The binder covers a largely helical patch on a carrier domain-containing protein from Actinomycetes. Exposed hydrophobic side chains lie beside a group of acidic ones here, with an arginine on an adjoining loop.

Target sequence: MHLPTLEVSVDRLMAVSRISVFDPDTPLTTSGVDSLDLMEWVYDMQEQYPDLGVDETIVESIDDTVTFRAVHQQLLAVHSTVAVAPAAGGK

The starting design, a 72-residue minibinder: SPYTEEEVKEILLEILKETLAEFKAEIPDFGEKDYDKVTVAVRKKADKKGYEDVFRRNQAEFRSELEKLAKQ

Computed backbone of the complex, before any changes:
């Protein structure tokens, strides 16, 4: 399974929002990214990473303290049920 | 572009009407929860025609039109 890096997630958000400067460590509410851009980003991530199970809830509760890094980390945390590849093929 | 902004807005309004009709036909429970999906689809179509900037400048107007048309 391929997971997006923060860099990939940021690049896709910037493309959707048509912004050339973006800091994932500042509050999203100050970034110039609007709610429709975030929704388009969610739809794009669902298309590119169908196994993540990402949906609209990951961007539902954006307040003045939420950064895009935190949103991305939530995306990974939703998927972070033990992703221990069995070393094994077990034999 | 050979079109004025008002002419482009009319083209985009037609695309909005078509796209809304497609979503209504495909989604049995179509309602307000689906408006963002329609809007994103229209914005992508606008981008393919080179009109995304006009769409973005007028997003509030297109949202108002979407809401009116969806209630008819």
């Amino acid at each position: 399974m391929h997971l997006p890096t923060l860099e990939v997630s940021v690049d896709r958000l910037m493309a959707v929002s048509r912004i050339s400067v973006f800091d994932p460590d500042t509050p999203l509410t100050t970034s110039g990214v609007d709610s429709l851009d975030l929704m388009e980003w969610v739809y794009d991530m669902q298309e590119q990473y169908p196994d993540l199970g990402v949906d609209e809830t990951i961007v539902e509760s954006i307040d003045d303290t939420v950064t895009f890094r935190a949103v991305h980390q939530q995306l990974l945390a939703v998927h972070s049920t033990v992703a221990v590849a069995p070393a094994a093929g077990g034999k | 572009s050979p079109y004025t902004e008002e002419e482009v807005k009319e083209i985009l309004l037609e695309i909005l009407k078509e796209t809304l009709a497609e979503f209504k036909a495909e989604i049995p429970d179509f309602g307000e929860k689906d408006y963002d999906k329609v809007t994103v689809a229209v914005r992508k179509k606008a981008d393919k025609k080179g009109y995304e900037d006009v769409f973005r400048r007028n997003q509030a107007e297109f949202r108002s039109e979407l809401e009116k048309l969806a209630k008819q």

The binder meets this surface with its second and third helices. All structures and effects on binding described here are computed, not measured. Each mutant is made from, and compared with, the best design so far, called the template.

## Mutant 1: D36->F

D36->F, in binder helix 2, leaves predicted affinity essentially unchanged. The aspartate rests against target L36 and M39, and the phenylalanine keeps both contacts while also reaching target S35. A ring seems a natural partner for leucine and methionine, but the added contact brings no clear benefit, and the starting design remains the template.

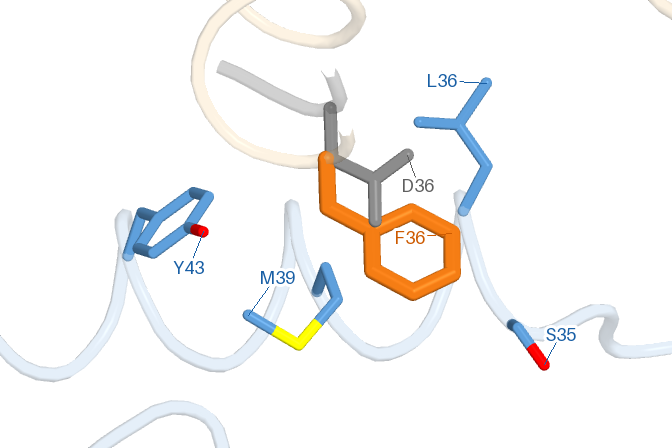
D36->F beside target S35, L36, M39 and Y43, with the old side chain in gray, the new one in orange and target residues in blue. Throughout, dashed lines are the polar contacts of just the one model drawn; the text follows the consensus of the predictions, so the two can differ.

## Mutant 2: K37->E

K37->E is predicted to destabilize the complex severely. The lysine, on binder helix 2, lies against target Y43, whereas the glutamate mutant cannot be placed reliably on the target. Reversing the charge near an acidic surface is probably costly, and the shorter side chain may also cover the tyrosine less well.

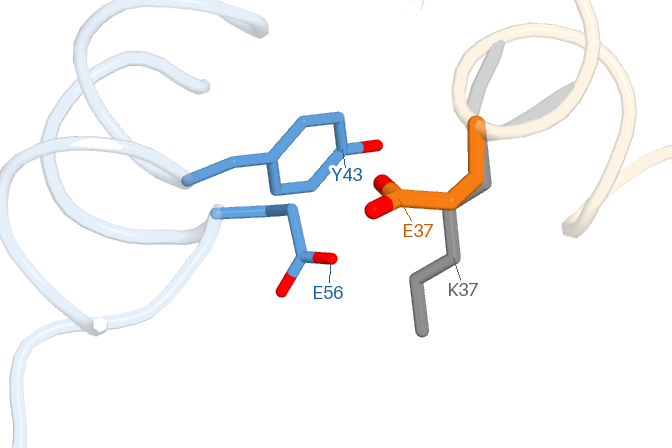
K37->E overlaid on the template's pose, with target Y43 and E56.

## Mutant 3: K37->T

With K37->T, predicted affinity is much lower, and no dependable binding arrangement emerges. Threonine is neutral, so repulsion alone cannot explain both results at this position. More likely, the site favors lysine's long aliphatic stem against target Y43, its positive charge, or both. The binder keeps K37.

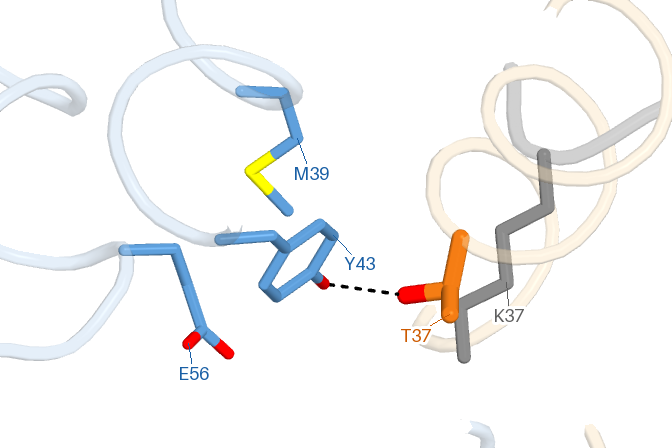
K37->T near target M39, Y43 and E56.

## Mutant 4: R56->H

The R56->H mutant is a far poorer predicted binder. From binder helix 3, the arginine forms a salt bridge with target D37 and a hydrogen bond to the backbone of target V16, although it sits near the like charge of target R18. With histidine, the binder's position becomes uncertain. Being shorter and mostly neutral, histidine presumably loses more in those bonds than it gains by easing the repulsion.

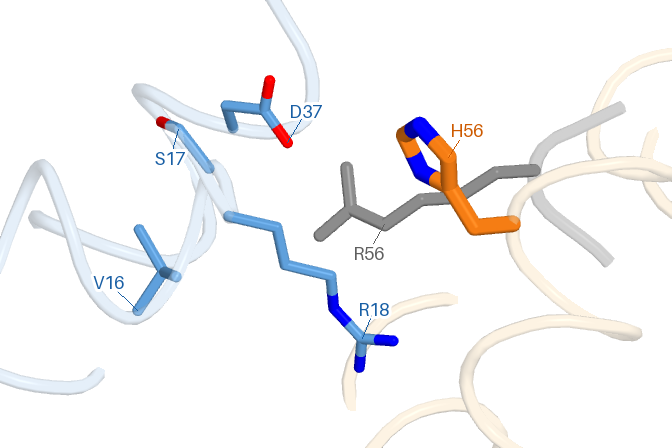
R56->H with target V16, S17, R18 and D37.

## Mutant 5: Q59->W

Q59->W lowers predicted affinity sharply. The glutamine, on binder helix 3, only grazes target D34 and L36, yet the mutant has no well-defined docking geometry. The indole may be too bulky for the space, though such light starting contacts do not explain so large an effect.

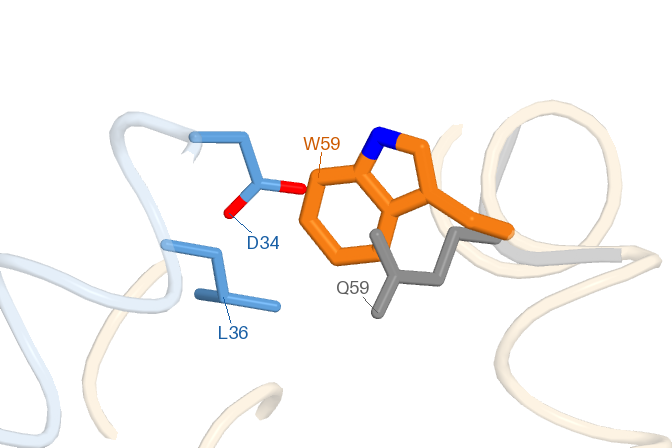
Q59->W superimposed on the template's pose, beside target D34 and L36.

## Mutant 6: Q59->E

Q59->E is predicted to destabilize the complex strongly, leaving the binding mode unresolved. Glutamate is about the size of glutamine, so bulk cannot be the whole story at this position. The substitution removes a hydrogen-bond donor and puts a negative charge near target D34, either of which could be unfavorable.

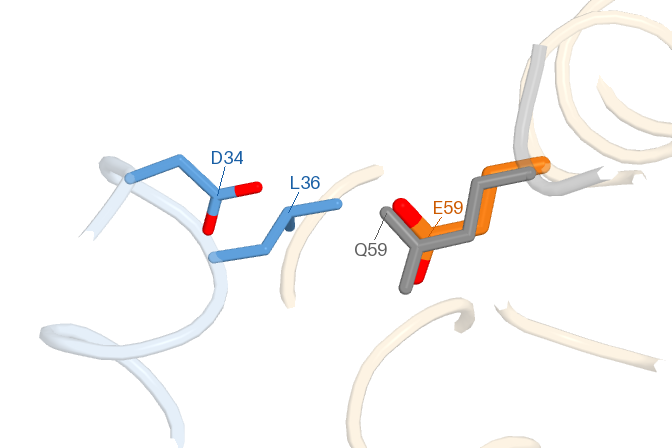
Q59->E next to target D34 and L36.

## Mutant 7: D36->Y

D36->Y gives a better predicted binder. Tyrosine retains the aspartate's contacts with target L36 and M39 and adds one with target Y43, while elsewhere binder E52 stops packing against target R18 but keeps its salt bridge. Phenylalanine did not engage target Y43, so the gain may come from the extra reach or polarity of the hydroxyl. This mutant becomes the template.

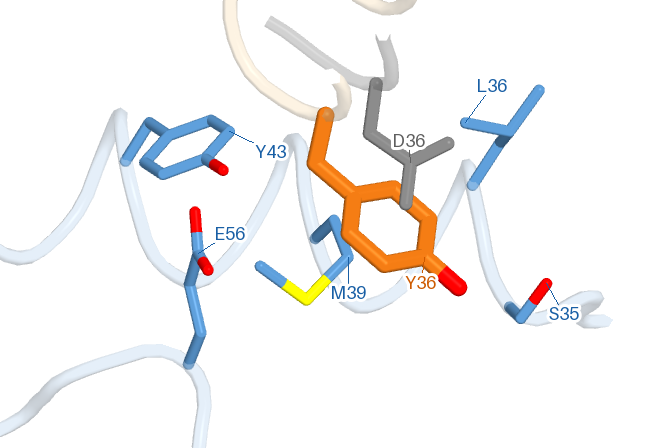
D36->Y among target S35, L36, M39, Y43 and E56.

## Mutant 8: R56->N

Predicted affinity is far lower with R56->N. In the new template the arginine still pairs with target D37, while the asparagine mutant yields no trustworthy complex. An amide can donate hydrogen bonds, but it probably lacks the length and charge needed to replace that salt bridge.

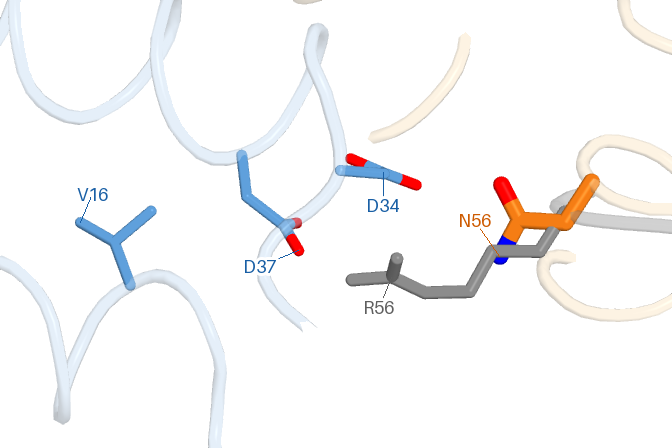
R56->N with target V16, D34 and D37.

## Mutant 9: R56->I

R56->I makes a much poorer predicted binder, with no clear orientation on the target. Isoleucine has nothing polar to offer target D37. Aromatic, amide and aliphatic replacements have now fared alike, which suggests that what matters is the long, positively charged side chain they all remove.

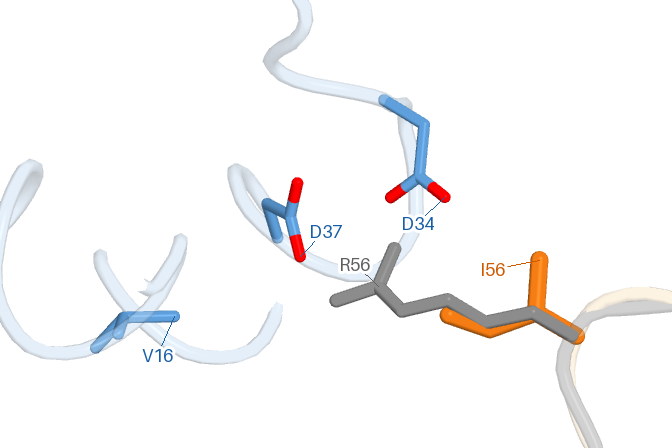
R56->I laid onto the template's pose, near target V16, D34 and D37.

## Mutant 10: E52->L

E52->L, in binder helix 3, is predicted to destabilize the complex greatly. The glutamate forms a salt bridge with target R18, which leucine cannot do, and the mutant's placement is too uncertain to read new contacts. The likely lesson is that this basic spot on a mostly acidic surface needs an acidic partner.

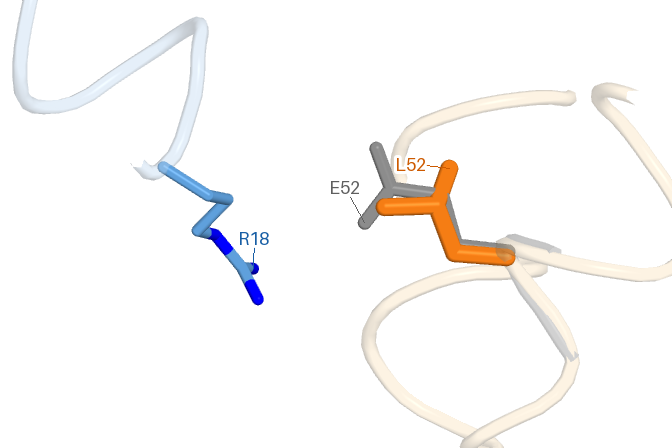
E52->L overlaid on the template's pose, opposite target R18.

## Mutant 11: V40->N

V40->N brings a steep drop in predicted affinity. The valine, on binder helix 2, sits in the middle of the interface against target L36, M39, E40 and Y43. With asparagine there, no convincing interface forms. Burying an amide among largely nonpolar groups probably strips it of water without supplying new hydrogen bonds.

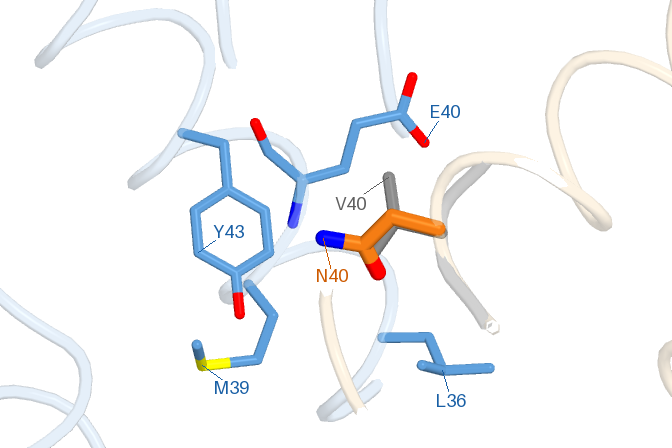
V40->N superimposed on the template's pose, with target L36, M39, E40 and Y43.

## Mutant 12: Y36->W

The Y36->W mutant is a poorer predicted binder than the template. Tryptophan touches target L36, M39 and Y43, as tyrosine does, and also reaches target S35, but binder T39 loses its contact with target L36. The larger ring may shift the neighboring turn of helix away from the target, or it may miss something the hydroxyl provides. Binder Y36 stays.

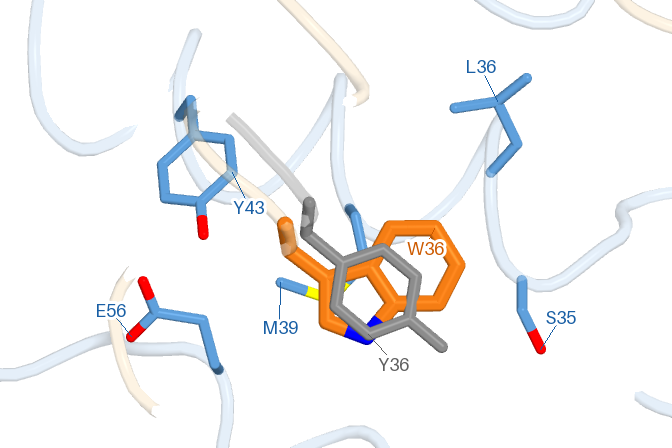
Y36->W among target S35, L36, M39, Y43 and E56.

## Mutant 13: Q59->L

For Q59->L, predicted affinity is much lower. The glutamine now rests against target L36, so a leucine looks chemically reasonable, yet the mutant cannot be docked with any certainty. Target D34 is also close, and a purely nonpolar side chain may be a poor neighbor for its carboxylate.

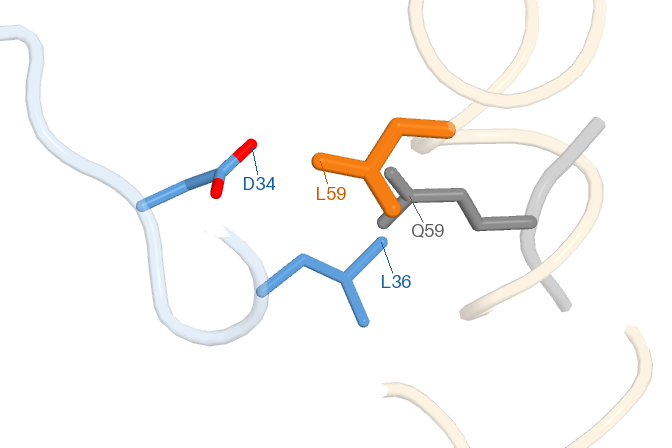
Q59->L beside target D34 and L36.

## Mutant 14: Q59->M

Q59->M is predicted to destabilize the complex heavily, and its interface is undefined. Methionine is flexible, unbranched and close to glutamine in length, so it could in principle keep the contact with target L36. Taken with tryptophan, glutamate and leucine, this result points to the neutral amide as the feature this position needs.

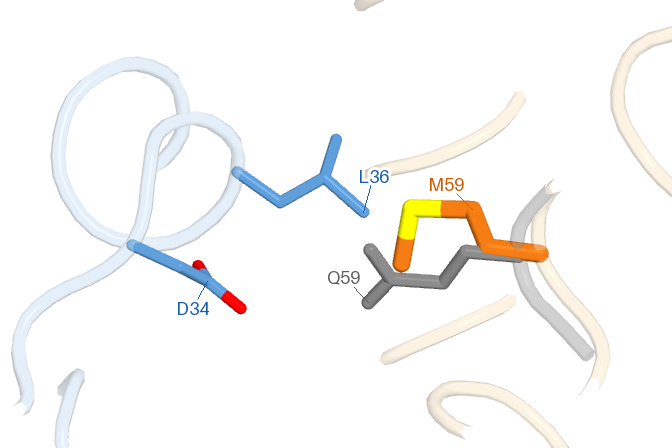
Q59->M laid onto the template's pose, with target D34 and L36.

## Mutant 15: T39->L

Predicted affinity is higher with T39->L. Both side chains reach from binder helix 2 to target L36, so the gain involves no new partner. Leucine is larger and wholly nonpolar, and probably buries the target's leucine more completely. The substitution joins Y36 in the template.

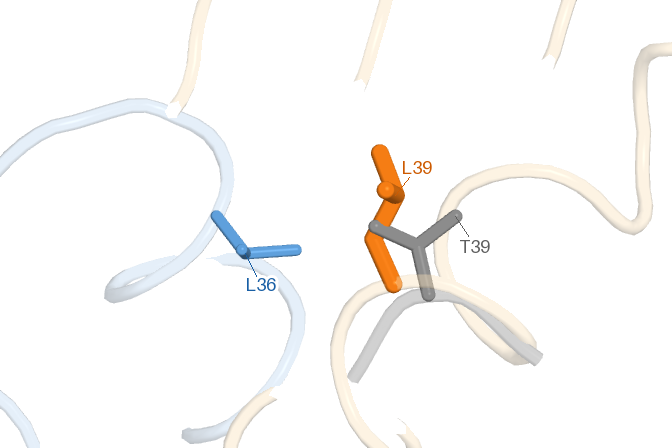
T39->L against target L36.

## Mutant 16: D47->R

D47->R is predicted to stabilize the complex greatly. The aspartate, on binder helix 2, makes only glancing contact with target R18 in the template, although the two form a salt bridge in the starting design. Arginine instead forms a salt bridge with target E40. Exchanging a marginal contact for an ion pair, while making the helix more positive opposite an acidic surface, plausibly accounts for the gain. The substitution is kept.

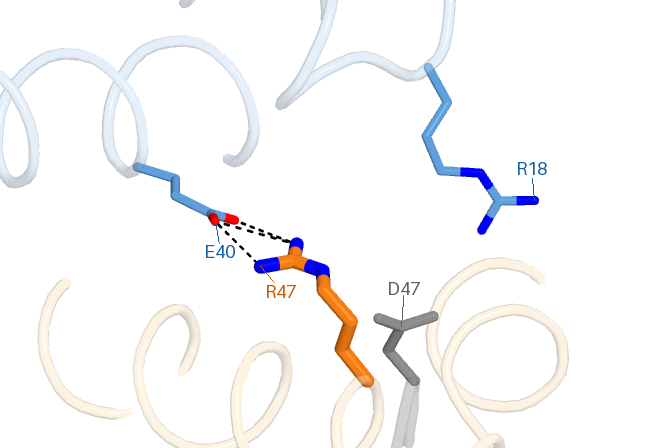
D47->R with target R18 and E40.

## What this target wants from a binder

The best design carries D36->Y + T39->L + D47->R and is a far better predicted binder than the start.

Its sequence: SPYTEEEVKEILLEILKETLAEFKAEIPDFGEKDYYKVLVAVRKKARKKGYEDVFRRNQAEFRSELEKLAKQ

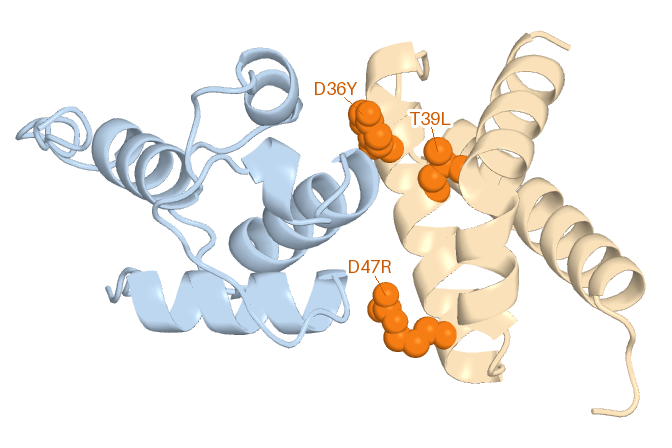
The whole final complex, with the target in pale blue, the binder in pale orange and the side chains that differ from the start as orange spheres.

The predictions favor a hydrophobic center built around target L36, M39 and Y43. Binder Y36 spans all three, V40 meets the leucine and the tyrosine, and L39 and F55 close around the leucine. Tyrosine is the best of the rings tried at binder position 36, leucine is preferred to threonine at 39, and valine is strongly preferred to polar asparagine at 40.

Around this center they favor long, basic side chains facing the target's acids. In the final model, binder K37 lies against target Y43 and pairs with target E56, binder R47 pairs with target E40, and binder R56 bonds to target D37 and the backbone of target V16. Binder R43 bridges to target D37 and E40, and binder K44 to target D44. The charge preference reverses at target R18, which is met by binder E52 and D53. The roles of binder R43, K44, D53 and F55 rest on the modelled structure alone, since none is substituted.

At binder position 59 the predictions favor glutamine, which in the final model hydrogen-bonds to target D34 while touching target L36. They argue against replacing it with an acidic or hydrophobic residue, removing the charges at binder positions 37, 52 and 56, putting an amide at 40, or enlarging the ring at 36 to tryptophan.